User: The target is the addiction module antitoxin from Pseudomonadota.

Target sequence: MLALEWRLAARADLLAIVDYISDDNPDAAQSLKDDIEAKLAKLRARPKLFRPGRVAGTREMVVRPNYIVIYAFDAHKVFVLRVLHAAQQWPGGQDTSS

Starting antibody Fv, numbered sequentially along each chain: VH: QVQLQESGPGLVKPSETLSLTCTVSGFTDNNGDRHWVRQAPGKGLEWLGVIRDDGETNYNTPFTSRLTISVDTSKNQFSLKLSSVTAADTAVYYCARMLIMVFDHWGQGTLVTVSS VL: EIVLTQSPDFQSVTPKEKVTITCRASQSVGDFLHWYQQKPDQSPKLLIKHATELISGIPSRFSGSGSGTDFTLTINSLEAEDAATYYCQQIARYPVTFGQGTKLEIK

Predicted complex (target, then binder):
């Protein structure tokens, strides 16, 4: 079973999404977080489960119609790269160095 | 450890099809996307295209009508066919694996000369 | 297509000096930019991934910086073995593209 590693940008993405939803609906925020974690657990055993993504070397895990997780993997780890809302542009859109 | 090796004819006549095979050896889990890159003598690197794990291809724009990349998973091979070649296609051709968004392994490269 | 423009095209450099190579993207590539070193008659060798992440086994005199459109590769104290051609590469969008290359020679 592959290890799971979150890149800093992906952690920040998740926190921002959860904080945004939690302002109006804490149960929905928790449900989304749980769904993401459950699907990521499946990737640890089956890293090719979702199709190759728009960015070279990545795959896109659809969590809900409006949320995707960008990930990659090697022989040892699944790397969570970004967590995006469907309205966000990928790969170019909301990219910042700060 | 994974190794990639290009093979095929080193000389191809104009208007014919350049055909190369990349053999993947070592302990491999068949992960990663399979790319071809070339480099004309004295020039920079030029990406040709990729075949992804699901069989989807993407080719660089100048090559979309002439290029075919394919995979034979039973032999741990993938191949390049470039039709209607000219002298401008003379280059060193590299196969490469992209894993976790980087080319982590490259073949040694093979020179293909297009000449009559 | 995203065009990567490197500067300079060529530089003759004294050992122990600091070298800076720039790469400018025509559109934002985030941090999906990599740096490669290529010596004559060899395959490219990955030095830095994701703009700033030094590859294991690469000397610490190499470093990368930038994100978005402006990127820099720095060699802090040039060694003779660093004479090579250096390429930036973006993988943010197909087609994958490389910079035109920067050739470093030792004076």

Reply: Every structure and binding effect discussed here is computed, not measured.

User: What does light R93Q do?

Reply: It makes a poorer predicted binder, so the starting design remains the incumbent. Light Arg93 rests against target Pro91, and with glutamine there the complex cannot be modelled reliably. Arginine's long aliphatic stem may cover the proline ring better.

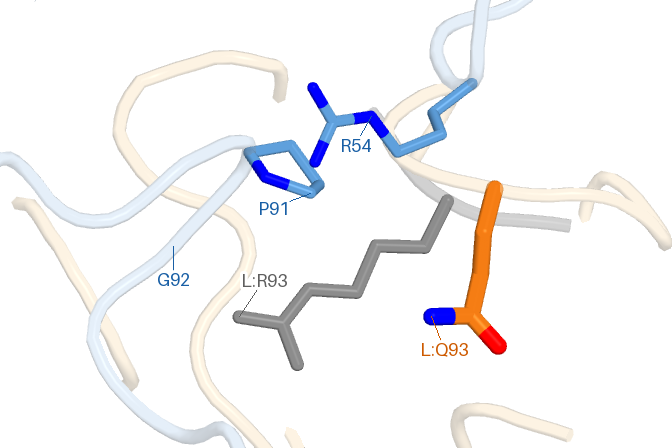
Light R93Q is shown near target Arg54, Pro91 and Gly92, with the old side chain gray, the new one orange and target residues blue. In every panel, a dashed line is a polar contact in that particular model; some don't hold up in repeat predictions, and the text doesn't count them.

User: How about light S28H + A92Q?

Reply: This candidate is inferior by the score. Light Ser28 grazes target Gly92 and Asp95, while light Ala92 brushes target Val55 and Pro91. No dependable binding geometry emerges with the larger replacements. Crowding is possible, but neither edit can be singled out.

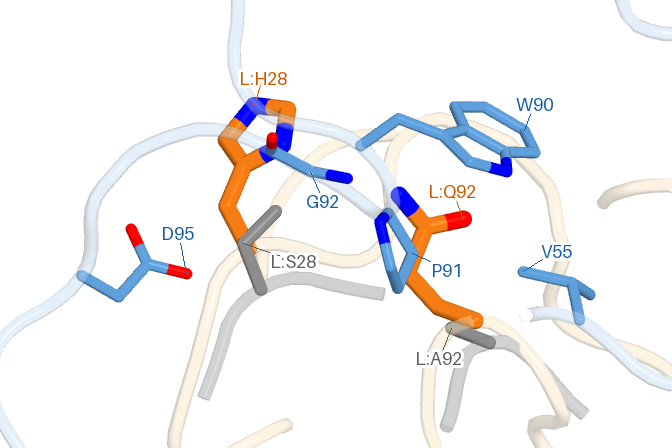
Light S28H + A92Q appears with target Val55, Trp90, Pro91, Gly92 and Asp95.

User: And heavy I100V?

Reply: Predicted binding is much stronger, and this becomes the incumbent. In CDR-H3, heavy Ile100 lies against target Ala72, Phe73, Asp74 and Phe79. Valine, one carbon smaller, keeps all but Ala72, and heavy Asp54 gains a salt bridge to target Arg51. The smaller hydrophobic group may let the antibody settle more comfortably against this partly aromatic patch.

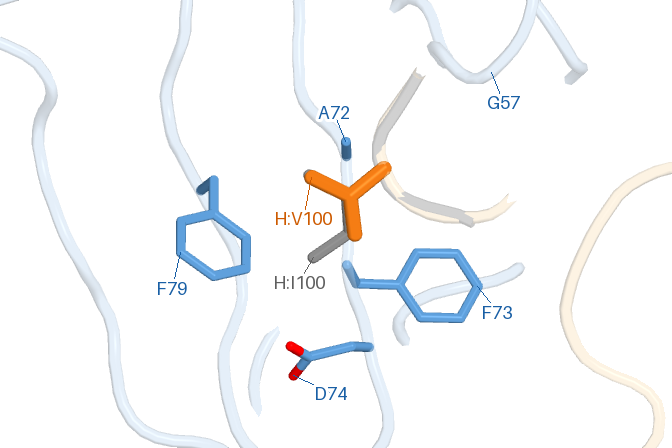
Heavy I100V is drawn among target Gly57, Ala72, Phe73, Asp74 and Phe79.

User: What happens with heavy D54E + L99Y?

Reply: The pair is predicted to be very harmful. Heavy Glu54 bridges to target Arg59, giving up aspartate's contacts with target Arg51 and Pro52. Heavy Tyr99 still meets target Asp74 and adds a hydrogen bond to the target Ala75 backbone. Elsewhere, heavy Asn30 and Met98 lose target Lys48 and Gly57, respectively. These losses apparently outweigh the gains, including some on the light chain.

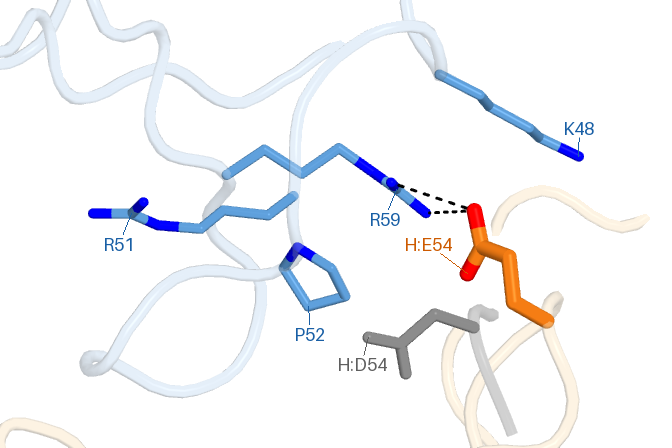
Heavy D54E is shown with target Lys48, Arg51, Pro52 and Arg59.

User: How does heavy D29L + light I91L fare?

Reply: It is a poorer predicted binder than the incumbent. Heavy Asp29 skims target Lys48 and Ala75, whereas leucine there finds no lasting partner. Light residue 91 trades faint contact with target Val55 and Ala56 for packing against target Pro91. The whole antibody sits differently, obscuring each edit's role.

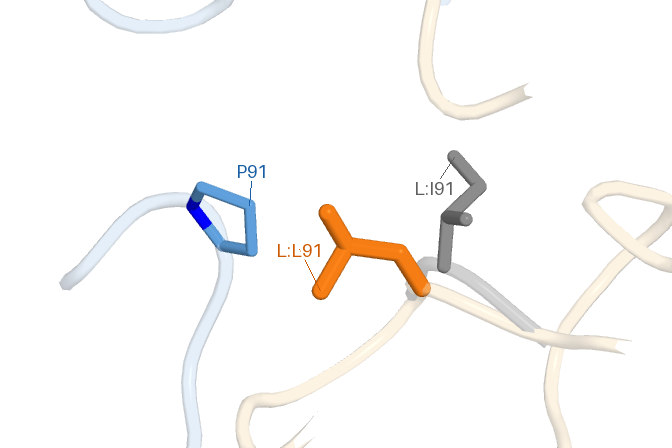
Light I91L appears near target Pro91, with the earlier binder overlaid on the new pose.

User: What about heavy R52G + L99I?

Reply: Predicted binding is far weaker. Heavy Arg52 lies on target Pro52 and hydrogen-bonds to the target Gly53 backbone, while heavy Leu99 touches target Asp74. The candidate has no trustworthy placement. Glycine removes the side chain covering the proline and may loosen CDR-H2, though the isoleucine could also contribute.

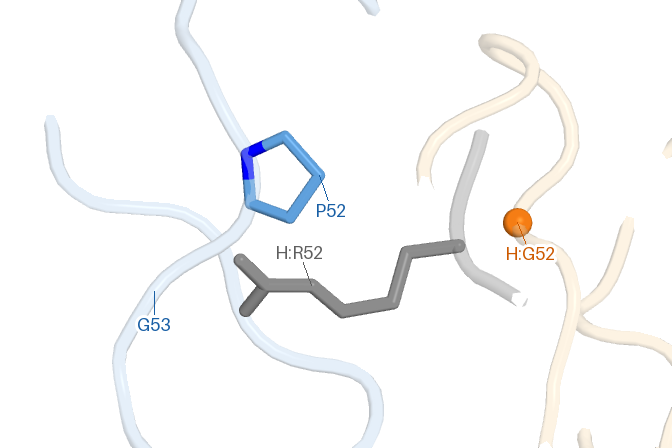
Heavy R52G is drawn beside target Pro52 and Gly53.

User: And heavy D54S + light E53Q?

Reply: By the score, it is greatly inferior. Heavy Asp54 forms a salt bridge with target Arg51, as light Glu53 does with target Arg7. Both replacements are neutral, and the resulting complex is uncertain. Losing charge pairing with these arginines is a plausible cause, though the two effects cannot be separated.

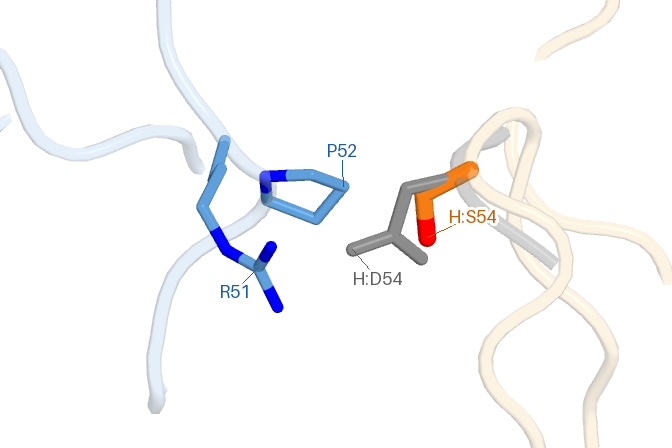
Heavy D54S is shown with target Arg51 and Pro52, the candidate overlaid on the earlier pose.

User: What does light Y94L do?

Reply: It is predicted to be harmful. Light Tyr94 in CDR-L3 presses against target Ala56, which leucine hardly reaches, and the bridge from heavy Asp54 to target Arg51 also disappears. A broad ring may cover the small alanine better than a branched chain.

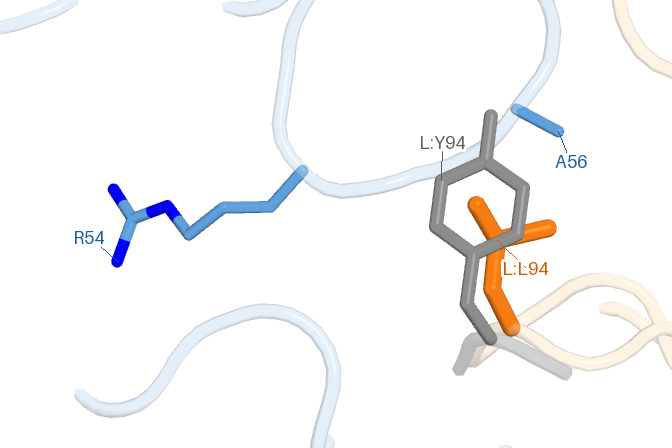
Light Y94L appears beside target Arg54 and Ala56.

User: How about heavy R52T + light V96L?

Reply: This is a better predicted binder, and both edits carry forward. Heavy Thr52 stays on target Pro52 without arginine's hydrogen bond to target Gly53. Light Leu96 packs against target Ala56, which valine only grazed, so its extra reach may fill a gap. CDR-H2 contacts also rearrange: heavy Asp54 leaves target Arg51 and takes over target Arg59 from heavy Asp53, which now lies against target Lys48. Neither edit can claim the gain alone.

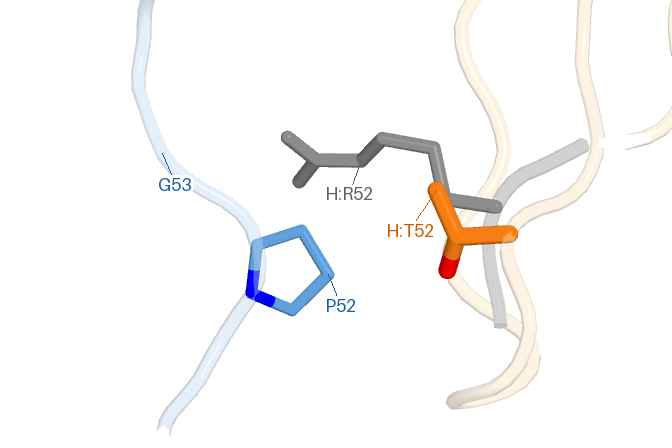
Heavy R52T is drawn with target Pro52 and Gly53.

User: What comes of heavy D54W + light I91M?

Reply: Predicted binding is weaker. Heavy Trp54 spreads over target Phe50, Arg51 and Pro52 and hydrogen-bonds to the target Lys48 backbone. It cannot keep the salt bridge to target Arg59, which heavy Asp53 takes up while losing target Lys48. Light Met91 contacts target Val55 and Ala56, where isoleucine made a backbone hydrogen bond with that alanine. The added packing seemingly fails to repay the lost polar contacts.

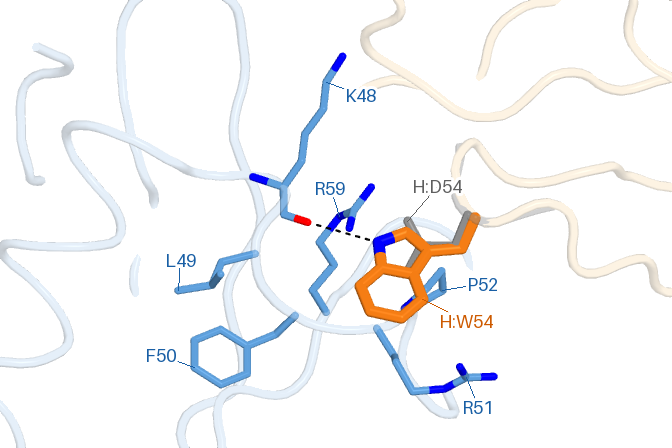
Heavy D54W is shown among target Lys48, Phe50, Arg51, Pro52 and Arg59.

User: And heavy M101Y?

Reply: That gives a much poorer predicted binder. Heavy Met101 nestles against target Gly57, Thr58 and Leu81. Tyrosine keeps these and adds target Ala72, but heavy Asn31 loses its hydrogen bond to target Lys48, and heavy Glu56 leaves target Pro52. A rigid ring may disturb the wider interface where flexible methionine adapts.

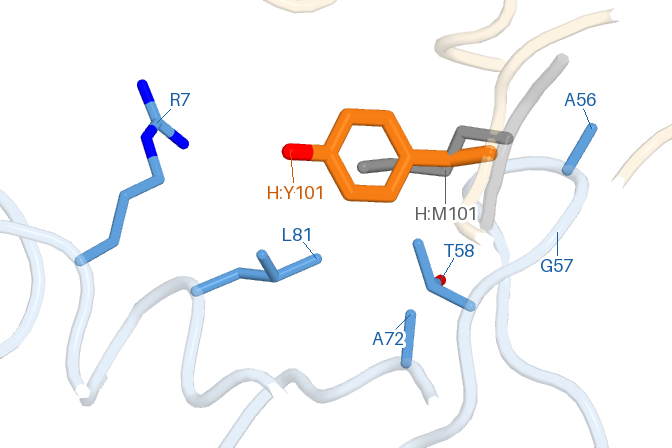
Heavy M101Y appears with target Gly57, Thr58, Ala72 and Leu81.

User: How does heavy T52F + light F32M compare?

Reply: It is superior by the score and becomes the incumbent. Both positions keep their partners: target Pro52 for heavy Phe52, and target Val55, Trp90 and Pro91 for light Met32. The salt bridge to target Arg59 passes from heavy Asp54 to heavy Asp53, and light Ser28 and Ile91 gain contact with target Gly92 and Val55, respectively. Aromatic rings often stack well on proline, and methionine can mould to an uneven surface, so either edit might be responsible.

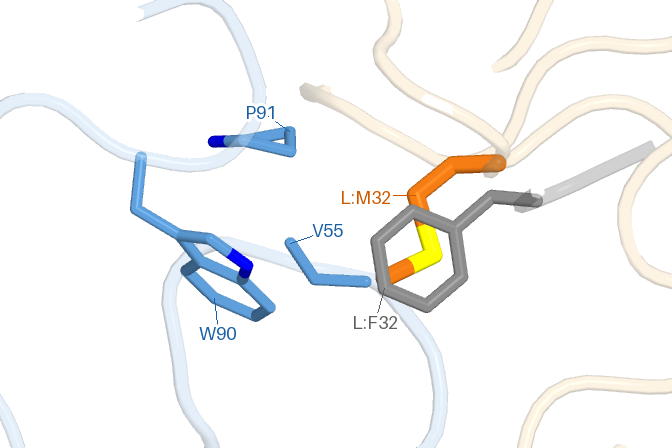
Light F32M is drawn against target Val55, Trp90 and Pro91.

User: What about heavy D53E + light Y94G?

Reply: Together they are predicted to be severely harmful. Heavy Asp53 pairs with both target Lys48 and Arg59, and light Tyr94 covers target Ala56. How the candidate would sit is unresolved. Glutamate may carry the charge too far out, while glycine removes the ring altogether.

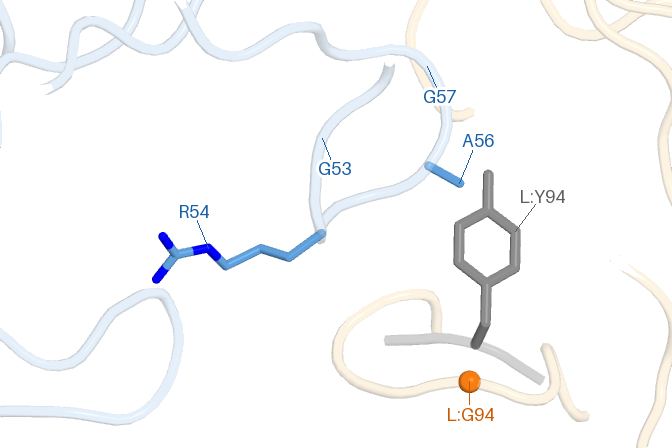
Light Y94G is shown near target Gly53, Arg54, Ala56 and Gly57, the candidate overlaid on the earlier pose.

User: What does heavy M101F do?

Reply: Predicted binding is far weaker. Methionine's fit against target Gly57, Thr58 and Leu81 gives way to a complex with no reliable arrangement. Since tyrosine also fares badly here, the likely problem is the bulky ring rather than a hydroxyl.

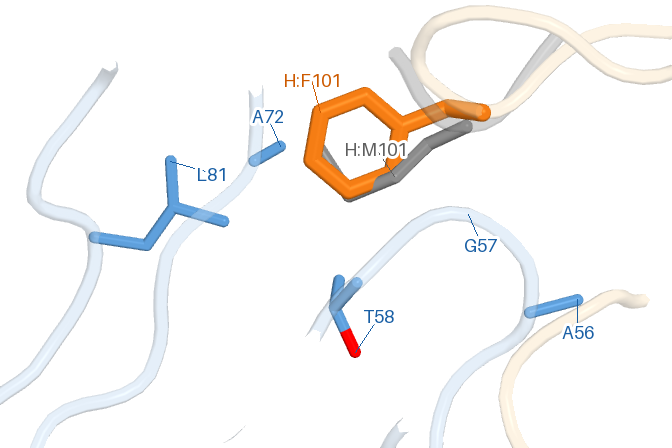
Heavy M101F appears among target Ala56, Gly57, Thr58, Ala72 and Leu81.

User: And light L96R?

Reply: The candidate is far inferior by the score. Light Leu96 sits against target Ala56, whereas arginine holds no stable contact and the antibody binds in a different modelled position. A long, charged side chain probably suits this small nonpolar spot poorly.

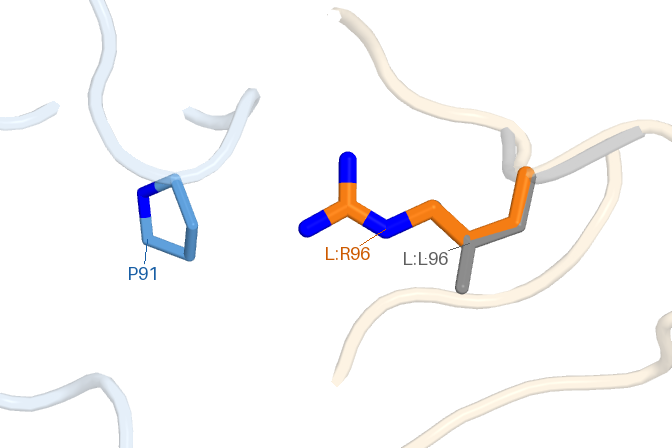
Light L96R is drawn with target Pro91, the earlier binder overlaid on the new pose.

User: How about light Y94F?

Reply: It is a poorer predicted binder. The ring still meets target Ala56, but light Ile91 loses its packing there, and light Ala92 leaves target Pro91. The hydroxyl may help position CDR-L3, although its direct contacts do not explain the difference.

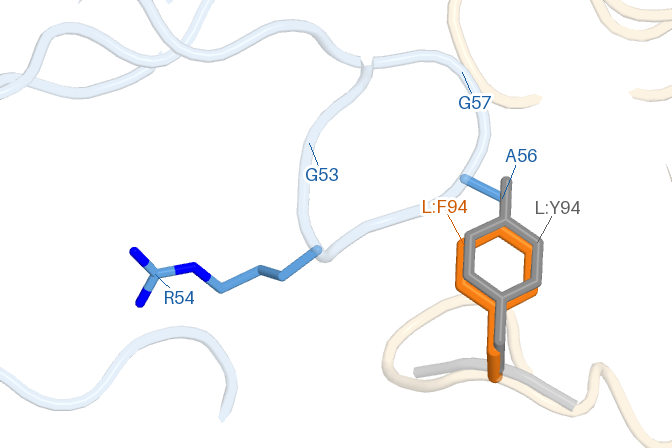
Light Y94F is shown beside target Gly53, Arg54, Ala56 and Gly57.

User: Which candidate is best overall?

Reply: The incumbent, carrying heavy R52F + I100V and light F32M + V96L relative to the start. It is a far better predicted binder than the starting design, with a confidently modelled interface.

Its sequence: VH: QVQLQESGPGLVKPSETLSLTCTVSGFTDNNGDRHWVRQAPGKGLEWLGVIFDDGETNYNTPFTSRLTISVDTSKNQFSLKLSSVTAADTAVYYCARMLVMVFDHWGQGTLVTVSS VL: EIVLTQSPDFQSVTPKEKVTITCRASQSVGDMLHWYQQKPDQSPKLLIKHATELISGIPSRFSGSGSGTDFTLTINSLEAEDAATYYCQQIARYPLTFGQGTKLEIK

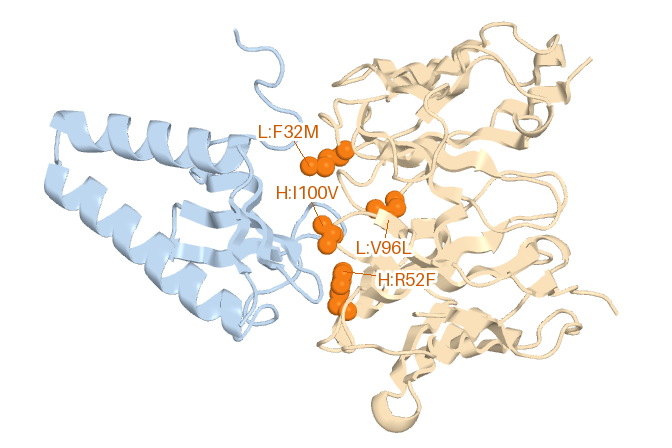
The whole final complex is shown with the target pale blue, the binder pale orange and side chains that differ from the start as orange spheres.

User: What does this target want from a binder?

Reply: The predictions favor closely fitted nonpolar side chains alongside acidic ones. Single edits give the clearest evidence: valine over isoleucine at heavy 100 by target Phe79, flexible methionine at heavy 101 against target Gly57, Thr58 and Leu81, and light Tyr94 and Leu96 around target Ala56.

Paired edits suggest, less firmly, phenylalanine at heavy 52 on target Pro52, methionine at light 32 by target Val55, Trp90 and Pro91, and short acids at heavy 53 and 54 facing target Lys48, Arg51 and Arg59.

The predictions disfavor aromatic rings at heavy 101, arginine at light 96, glutamine at light 93 and trimming light Tyr94. They also caution against glycine at heavy 52 and against lengthening or neutralizing the neighboring aspartates.